Client: The target is a YraN family protein from Acidithiobacillales.

Target sequence: MIRLPWPSTQEKGRASEDLALHFLQSRGHHLVARNFRCRRGELDLITLEAATLVFVEVRYRSHAGFGGAALSVDPRKQAKLIQAARYFLHQHPEHQHRDCRFDIIAFDARRQPQWIQHAFEVSDT

Starting minibinder: GMSEKEKKFYIDLFFKMQKILNEELEEELKKAKSKEERKKINEYIDKKFEKLLMIIFIILEIANQ

Co-folded model of the target and the binder:
């Protein structure tokens, strides 16, 4: 038996994003961008569900614990995600007319992904 | 690297195997006669899920090089 090394944190993050994207695509989403970074923050996945622009935060847990904590985003993180989303929309006029939302996809090793739609609001500014 | 078609194949297989493990868990839990047996079944199946996830993460790391 060959024992393979467990992937690094960065490698697990990319793998989780690949799984999340596939999960969303099977549900009718289309990829707009991934790993969008700016000074204000970063966005894991940006997809379209019909006319709605969806900003997706992807999370991974190797062991089940506090599901509620894993499915929430603290206010400081929320603020960074919202600022990154506003910056993205500023740079992409083709999307500025769209309704927007923030979703969370959390991978638990033991179950199908947990998908929280409309985890928090994105303000128009 | 791995083609996008090959990558999709392994991701689809991962989700199929995850479904099979969930079905095995449900079947074993129906047979359990005590809280202790259910705990052992969950621990056993949890290890299988973890190995499955490790395998797909390694495959996807290779695909993304």
């Amino acid at each position: 038996m060959i024992r393979l090394p467990w992937p690094s944190t960065q490698e697990k993050g990319r793998a989780s994003e690949d799984l999340a994207l596939h999960f969303l695509q099977s549900r009718g989403h289309h990829l707009v961008a991934r790993n969008f970074r700016c000074r204000r923050g970063e966005l894991d996945l940006i997809t379209l569900e019909a006319a709605t622009l969806v900003f997706v935060e992807v999370r991974y847990r190797s062991h089940a614990g506090f599901g509620g904590a894993a499915l929430s985003v603290d206010p400081r993180k929320q603020a960074k995600l919202i600022q990154a989303a506003r910056y993205f929309l500023h740079q992409h006029p083709e999307h500025q007319h769209r309704d927007c939302r923030f979703d969370i996809i959390a991978f638990d090793a033991r179950r199908q992904p947990q998908w929280i739609q409309h985890a928090f609001e994105v303000s128009d500014t | 690297g791995m083609s996008e078609k090959e990558k999709k194949f392994y991701i689809d297989l991962f989700f199929k195997m995850q479904k099979i493990l969930n079905e095995e868990l449900e079947e074993e839990l129906k047979k359990a006669k005590s809280k202790e047996e259910r705990k052992k079944i969950n621990e056993y199946i949890d290890k299988k899920f973890e190995k499955l996830l490790m395998i797909i993460f390694i495959i996807l790391e290779i695909a993304n090089q």

Consultant: Every structure and outcome here is a computed prediction, with nothing measured in an assay.

Client: The first candidate mutates the binder with Ile11→Glu and Asp46→Trp. Ile11, in helix 1, rests on target Leu19 and His22; Asp46, in helix 2, forms a salt bridge with target Arg110. Upgrade or downgrade?

Consultant: A predicted downgrade, with no reliable binding pose. Burying a charge and removing a salt bridge could each hurt.

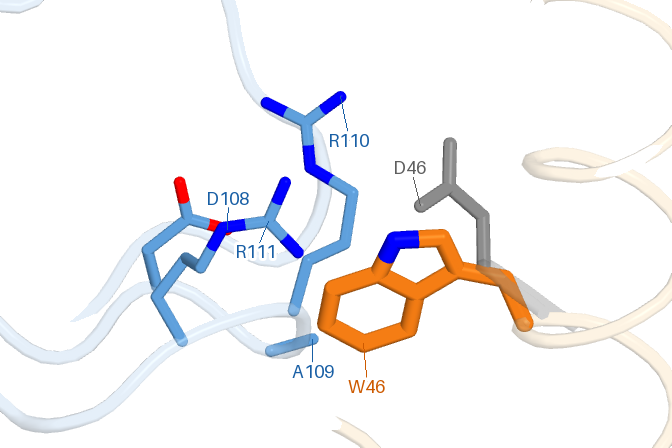
Asp46→Trp, overlaid on the earlier pose near target Arg110 and Arg111, with the old side chain gray, the new orange and target residues blue. Throughout, dashed lines are the polar contacts of just the one model drawn; some don't hold up in repeat predictions, and the text doesn't count them.

Client: What verdict would you give Gln18→Leu with Asn22→His? Gln18 hydrogen-bonds to the backbone of target Arg111 and touches target Gln112; Asn22 has no lasting contact.

Consultant: Unfavourable; predicted binding goes down, and the placement is uncertain. Leucine's side chain cannot make that hydrogen bond, which may be why.

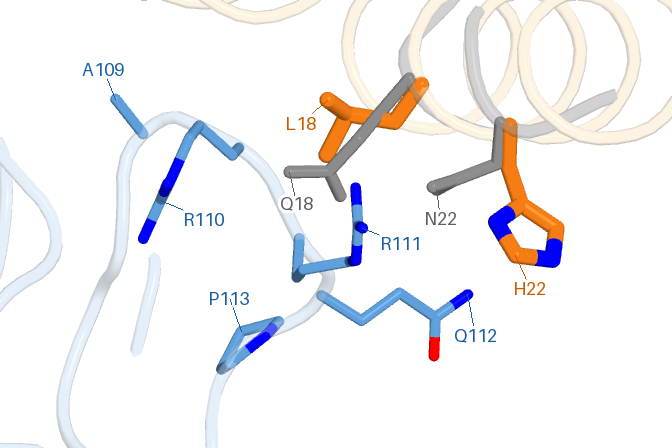
Gln18→Leu and Asn22→His, overlaid on the earlier pose beside target Arg111 and Gln112.

Client: How do Ile11→Thr and Asn22→Tyr affect binding strength? Ile11 covers target Leu19 and His22, while Asn22 is free.

Consultant: Predicted strength decreases, again without a trustworthy pose. Both polar replacements for Ile11 fare poorly, suggesting it needs to be hydrophobic, though neither comes alone.

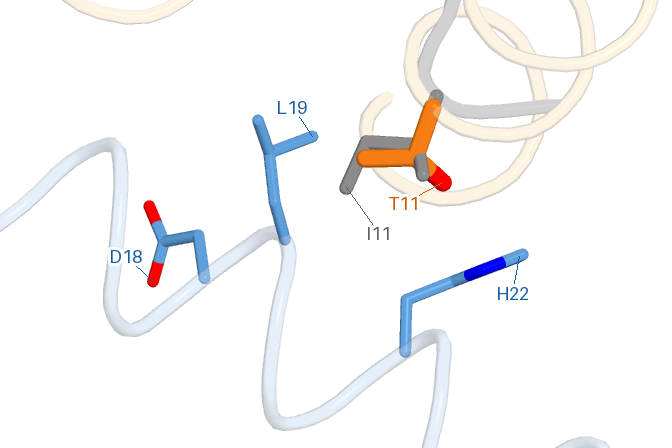
Ile11→Thr, overlaid on the earlier pose near target Leu19 and His22.

Client: Are Phe14→Leu, Glu50→Trp and Leu60→Asn an upgrade or a downgrade? Phe14 contacts target Leu19, Glu50 grazes target Trp6 and Ala109, and Leu60 lies on target Ala15 and Leu19.

Consultant: A modelled downgrade, with no dependable pose. Two mutations may thin the hydrophobic cover over target Leu19, but the blame cannot be divided.

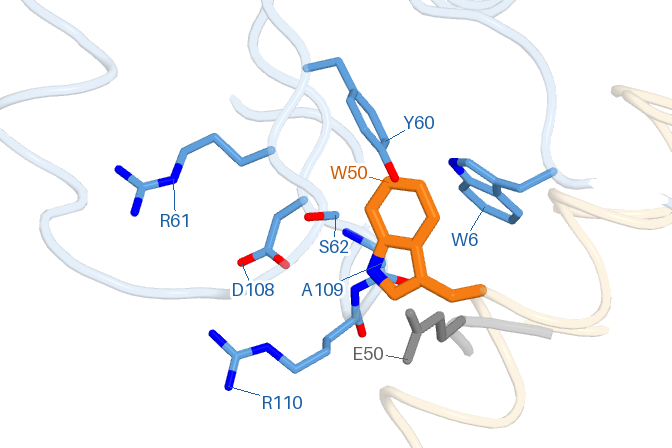
Glu50→Trp, overlaid on the earlier pose near target Trp6, Tyr60 and Ala109.

Client: Your verdict on Leu25→Gln, Asp46→Val and Ile58→Arg? Leu25 has no steady partner, Asp46 pairs with target Arg110, and Ile58 meets target Leu4 and Pro7.

Consultant: Unfavourable; computed binding falls and the pose is doubtful. Valine cannot form the salt bridge, and arginine probably suits that nonpolar patch poorly. The starting design remains the baseline.

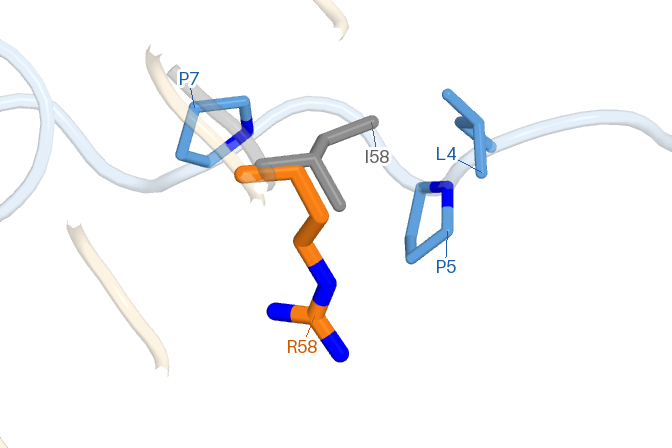
Ile58→Arg near target Leu4, Pro5 and Pro7.

Client: What is the impact of Lys19→Glu, Phe49→Gly and Leu53→Phe? Lys19 has no regular contact, Phe49 leans on target Ala109 and Arg110, and Leu53 on target Tyr60 and Ala109.

Consultant: Predicted binding strength increases, and all three enter the baseline. Phe53 keeps the old partners and adds target Phe107 and Asp108. Gly49 only brushes its former partners, and Glu19 grazes target Gln112. Elsewhere, binder Phe15 reaches target Phe23, Asn42 hydrogen-bonds to target Arg111, and Glu50 makes a backbone-to-backbone hydrogen bond with target Ala109. Removing one ring while adding another a turn away may let the helix settle against this target loop.

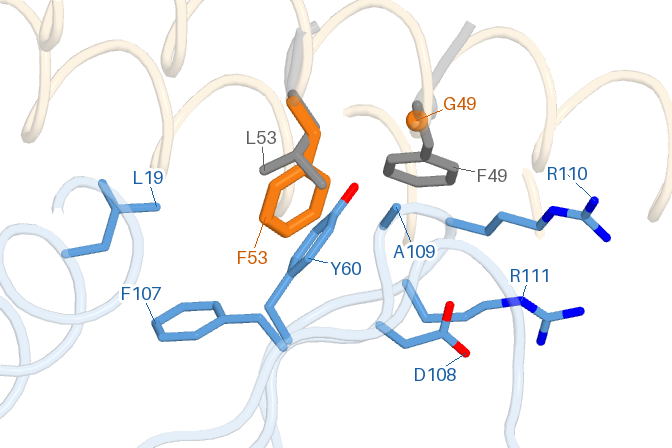
Leu53→Phe and Phe49→Gly near target Tyr60, Phe107, Ala109 and Arg110.

Client: Upgrade or downgrade for Lys7→Leu and Leu25→Ala? Lys7 forms a salt bridge with target Asp18, and Leu25 now skims target Arg111.

Consultant: A predicted downgrade. Neither new residue holds a contact. Binder Met54 gains target Pro7 and Leu60 gains target Asp18, but these apparently cannot make up for the lost charge pair.

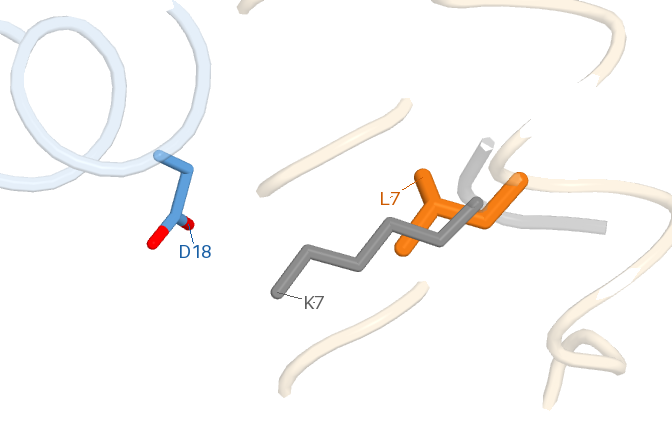
Lys7→Leu beside target Asp18.

Client: What verdict for Glu19→Ser and Glu61→Ala? Glu19 grazes target Gln112, and Glu61 sits against target Glu11.

Consultant: Strongly favourable; predicted binding rises sharply, making this the baseline. Ser19 has no steady contact, while Ala61 still touches target Glu11. Relieving the repulsion between two glutamates is the likeliest reason, although the mutations are not separated.

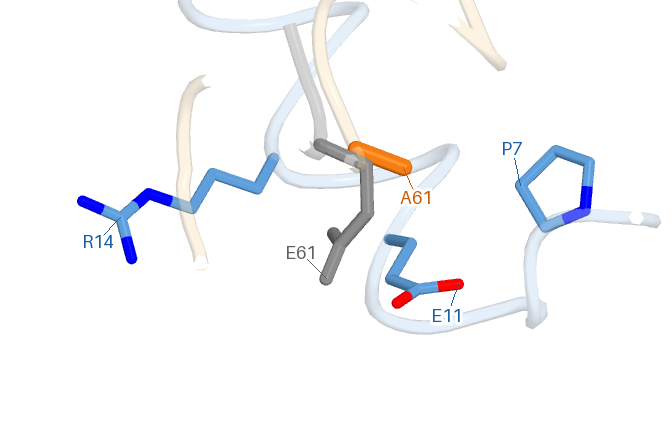
Glu61→Ala near target Pro7, Glu11 and Arg14.

Client: How is binding affected by Lys8→Arg, Gln18→Glu and Leu21→Thr? Lys8 brushes target His22, Gln18 bonds to the target Arg111 backbone and touches target Gln112, and Leu21 has no stable partner.

Consultant: Computed binding strength decreases. Arg8 and Thr21 change no contacts. Glu18 still touches target Gln112 but loses the hydrogen bond, and binder Asp46 loses a salt bridge with target Arg111. Like leucine, glutamate lacks glutamine's hydrogen-donating amide, which this site may need.

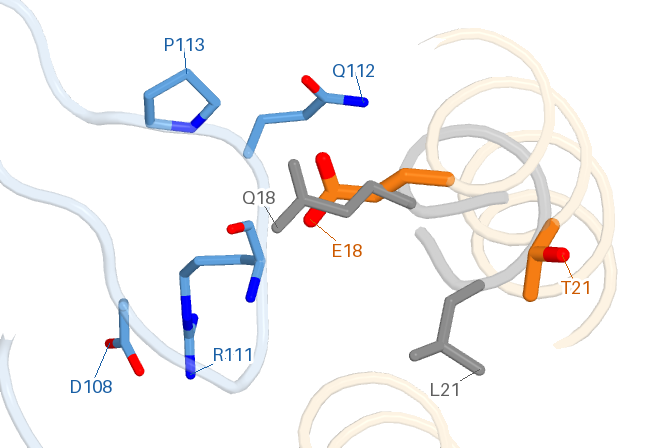
Gln18→Glu and Leu21→Thr near target Arg111, Gln112 and Pro113.

Client: Do Met54→Lys, Phe57→Leu and Ala61→Ser make an upgrade or a downgrade? Met54 touches target Trp6, Phe57 spans target Lys12, Ala15 and Tyr60, and Ala61 meets target Glu11.

Consultant: A large predicted downgrade. Lys54 stays on target Trp6, Ser61 only skims target Pro7 and Glu11, and Leu57 retains just target Lys12. Losing the ring probably leaves a gap, despite new contacts from binder Phe53 to target Leu19 and Ile58 to target Trp6.

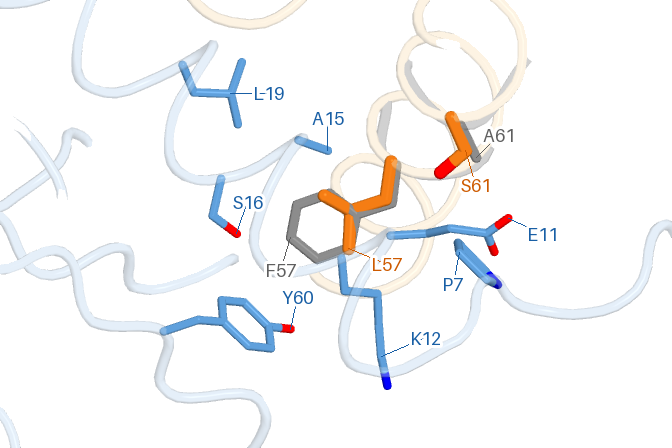
Phe57→Leu and Ala61→Ser near target Glu11, Lys12, Ala15 and Tyr60.

Client: Your verdict on Leu25→Phe, Asp46→Thr and Leu60→His? Leu25 skims target Arg111, Asp46 now salt-bridges that arginine, and Leu60 covers target Ala15 and Leu19.

Consultant: Very unfavourable; modelled binding drops steeply. Phe25 still only skims, and Thr46 touches target Arg110 without a charge pair. His60 leaves target Leu19 and hydrogen-bonds to target Asp18, while binder Asn64 loses its own bond to that aspartate and its contact with target Arg14. The new bond seems a poor exchange for hydrophobic packing and established polar contacts.

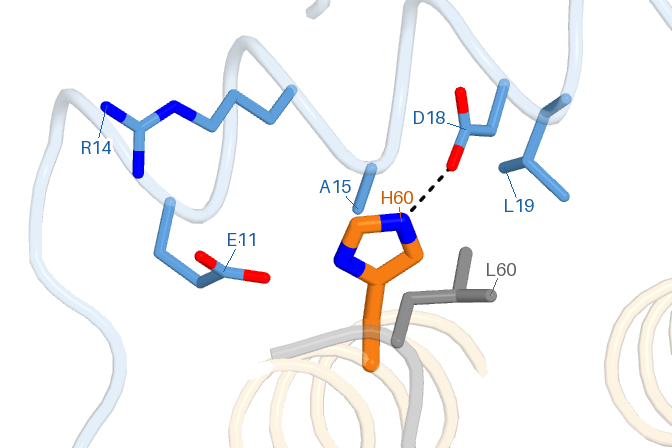
Leu60→His near target Arg14, Ala15, Asp18 and Leu19.

Client: What impact do Asp12→Ser and Ile58→Arg have? Asp12 hydrogen-bonds to target His22, and Ile58 now lightly touches target Pro5 and Pro7.

Consultant: Predicted binding strength decreases. Ser12 loses the bond, and Arg58 only grazes target Leu4, Trp6 and Pro7. Either the missing bond or a charge beside nonpolar residues could be responsible.

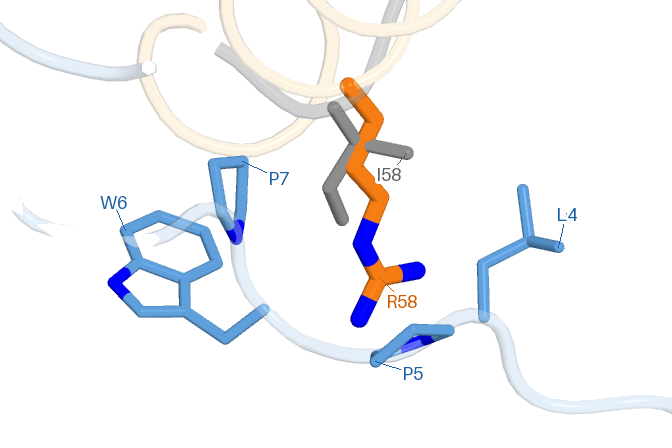
Ile58→Arg near target Leu4, Trp6 and Pro7.

Client: Upgrade or downgrade for Lys8→Gln, Asp12→Ser and Glu36→Lys? Lys8 brushes target His22, Asp12 bonds to it, and Glu36 has no steady contact.

Consultant: A predicted upgrade, and all three join the baseline. Gln8 and Ser12 merely brush target His22 and Lys36 has no partner, so the contacts don't explain the gain. The Asp12 bond looks dispensable, making Arg58 the likelier problem in the previous candidate.

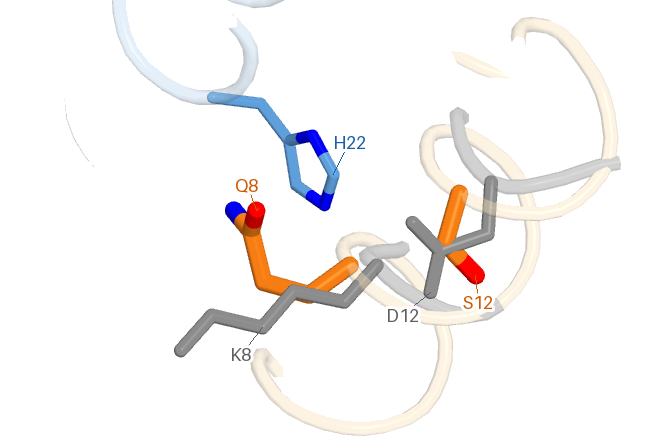
Asp12→Ser and Lys8→Gln beside target His22.

Client: What verdict for Ala32→Ser, Arg38→Lys and Asn42→Arg? Ala32, in the binder's loop, and Arg38 have no lasting target contacts; Asn42 hydrogen-bonds to target Arg111.

Consultant: Strongly unfavourable; predicted binding falls a long way, and no pose is reliable. Arg42 would plausibly replace a hydrogen bond with repulsion between arginines.

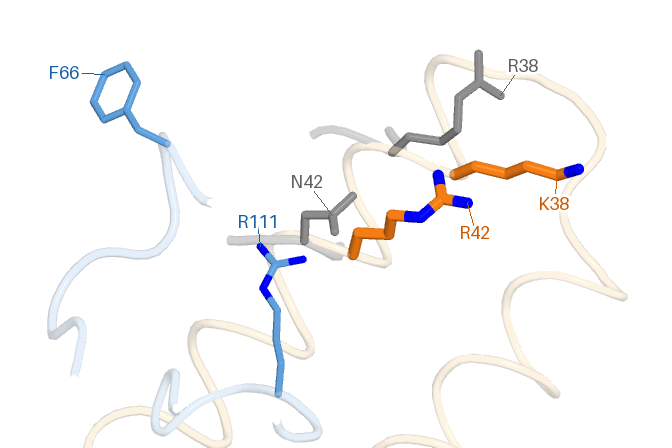
Asn42→Arg and Arg38→Lys near target Phe66 and Arg111.

Client: And the impact of Ser19→Ala, Leu25→Trp and Phe57→Met? Ser19 now grazes target Gln112, Leu25 grazes target Arg111, and Phe57 fits against target Lys12, Ala15 and Tyr60.

Consultant: Computed binding strength decreases. Ala19 changes little, Trp25 loses contact, and binder Asn42 loses its bond to target Arg111. Met57 keeps target Lys12 and Ala15 but trades Tyr60 for Leu19. Both replacements for Phe57 lose the target tyrosine, suggesting that the aromatic ring matters.

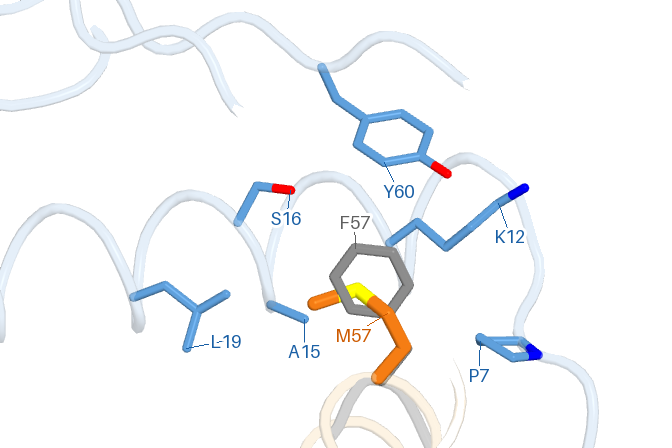
Phe57→Met near target Lys12, Ala15, Leu19 and Tyr60.

Client: Are Asn22→Gln, Lys51→Ala and Met54→Asp an upgrade or a downgrade? Asn22 now rests on target Gln112, Lys51 has no steady partner, and Met54 lies on target Trp6.

Consultant: A predicted upgrade, and these become part of the baseline. Gln22 loosens its contact, Ala51 makes none, Asp54 stays on target Trp6, and binder Phe53 gains target Arg110. A less positive helix may suit the target's nearby basic residues, but no single mutation earns the credit.

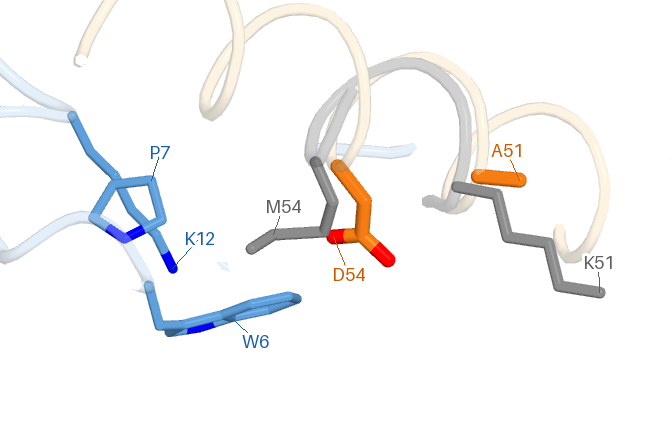
Met54→Asp and Lys51→Ala near target Trp6, Pro7 and Lys12.

Client: Which design is best overall?

Consultant: That last candidate, predicted to bind far better than the start, with a confidently modelled interface.

Final sequence: GMSEKEKQFYISLFFKMQSILQEELEEELKKAKSKKERKKINEYIDKKGEALFDIIFIILAIANQ

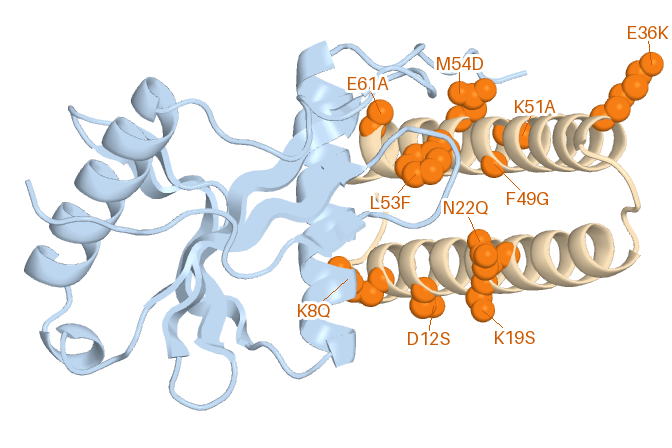
The final complex, with the target pale blue, the binder pale orange and side chains that differ from the start as orange spheres.

Client: So what does this target want from a binder?

Consultant: The predictions favor a hydrophobic centre, though mutations always come in groups, so each preference is an inference. Binder Ile11, Phe14, Phe15, Ile56 and Leu60 surround target Leu19. Aromatic Phe57 reaches target Tyr60, Phe53 meets target Phe107 with a small residue nearby at binder position 49, and nonpolar Ile58 rests on target Trp6 and Pro7.

Around that centre, they favor matched polar partners. Binder Lys7 and Asn64 engage target Asp18, acidic Asp46 and Glu50 pair with target Arg110, and Asp46 and the amides of Gln18 and Asn42 hold target Arg111. Binder position 61, near target Glu11, appears to suit a small, uncharged residue such as alanine.

They weigh against an acid at binder position 61, arginine at 42 or 58, polar residues at 11 or 60, and giving up the ring at 57, the amide at 18 or the charges at 7 and 46.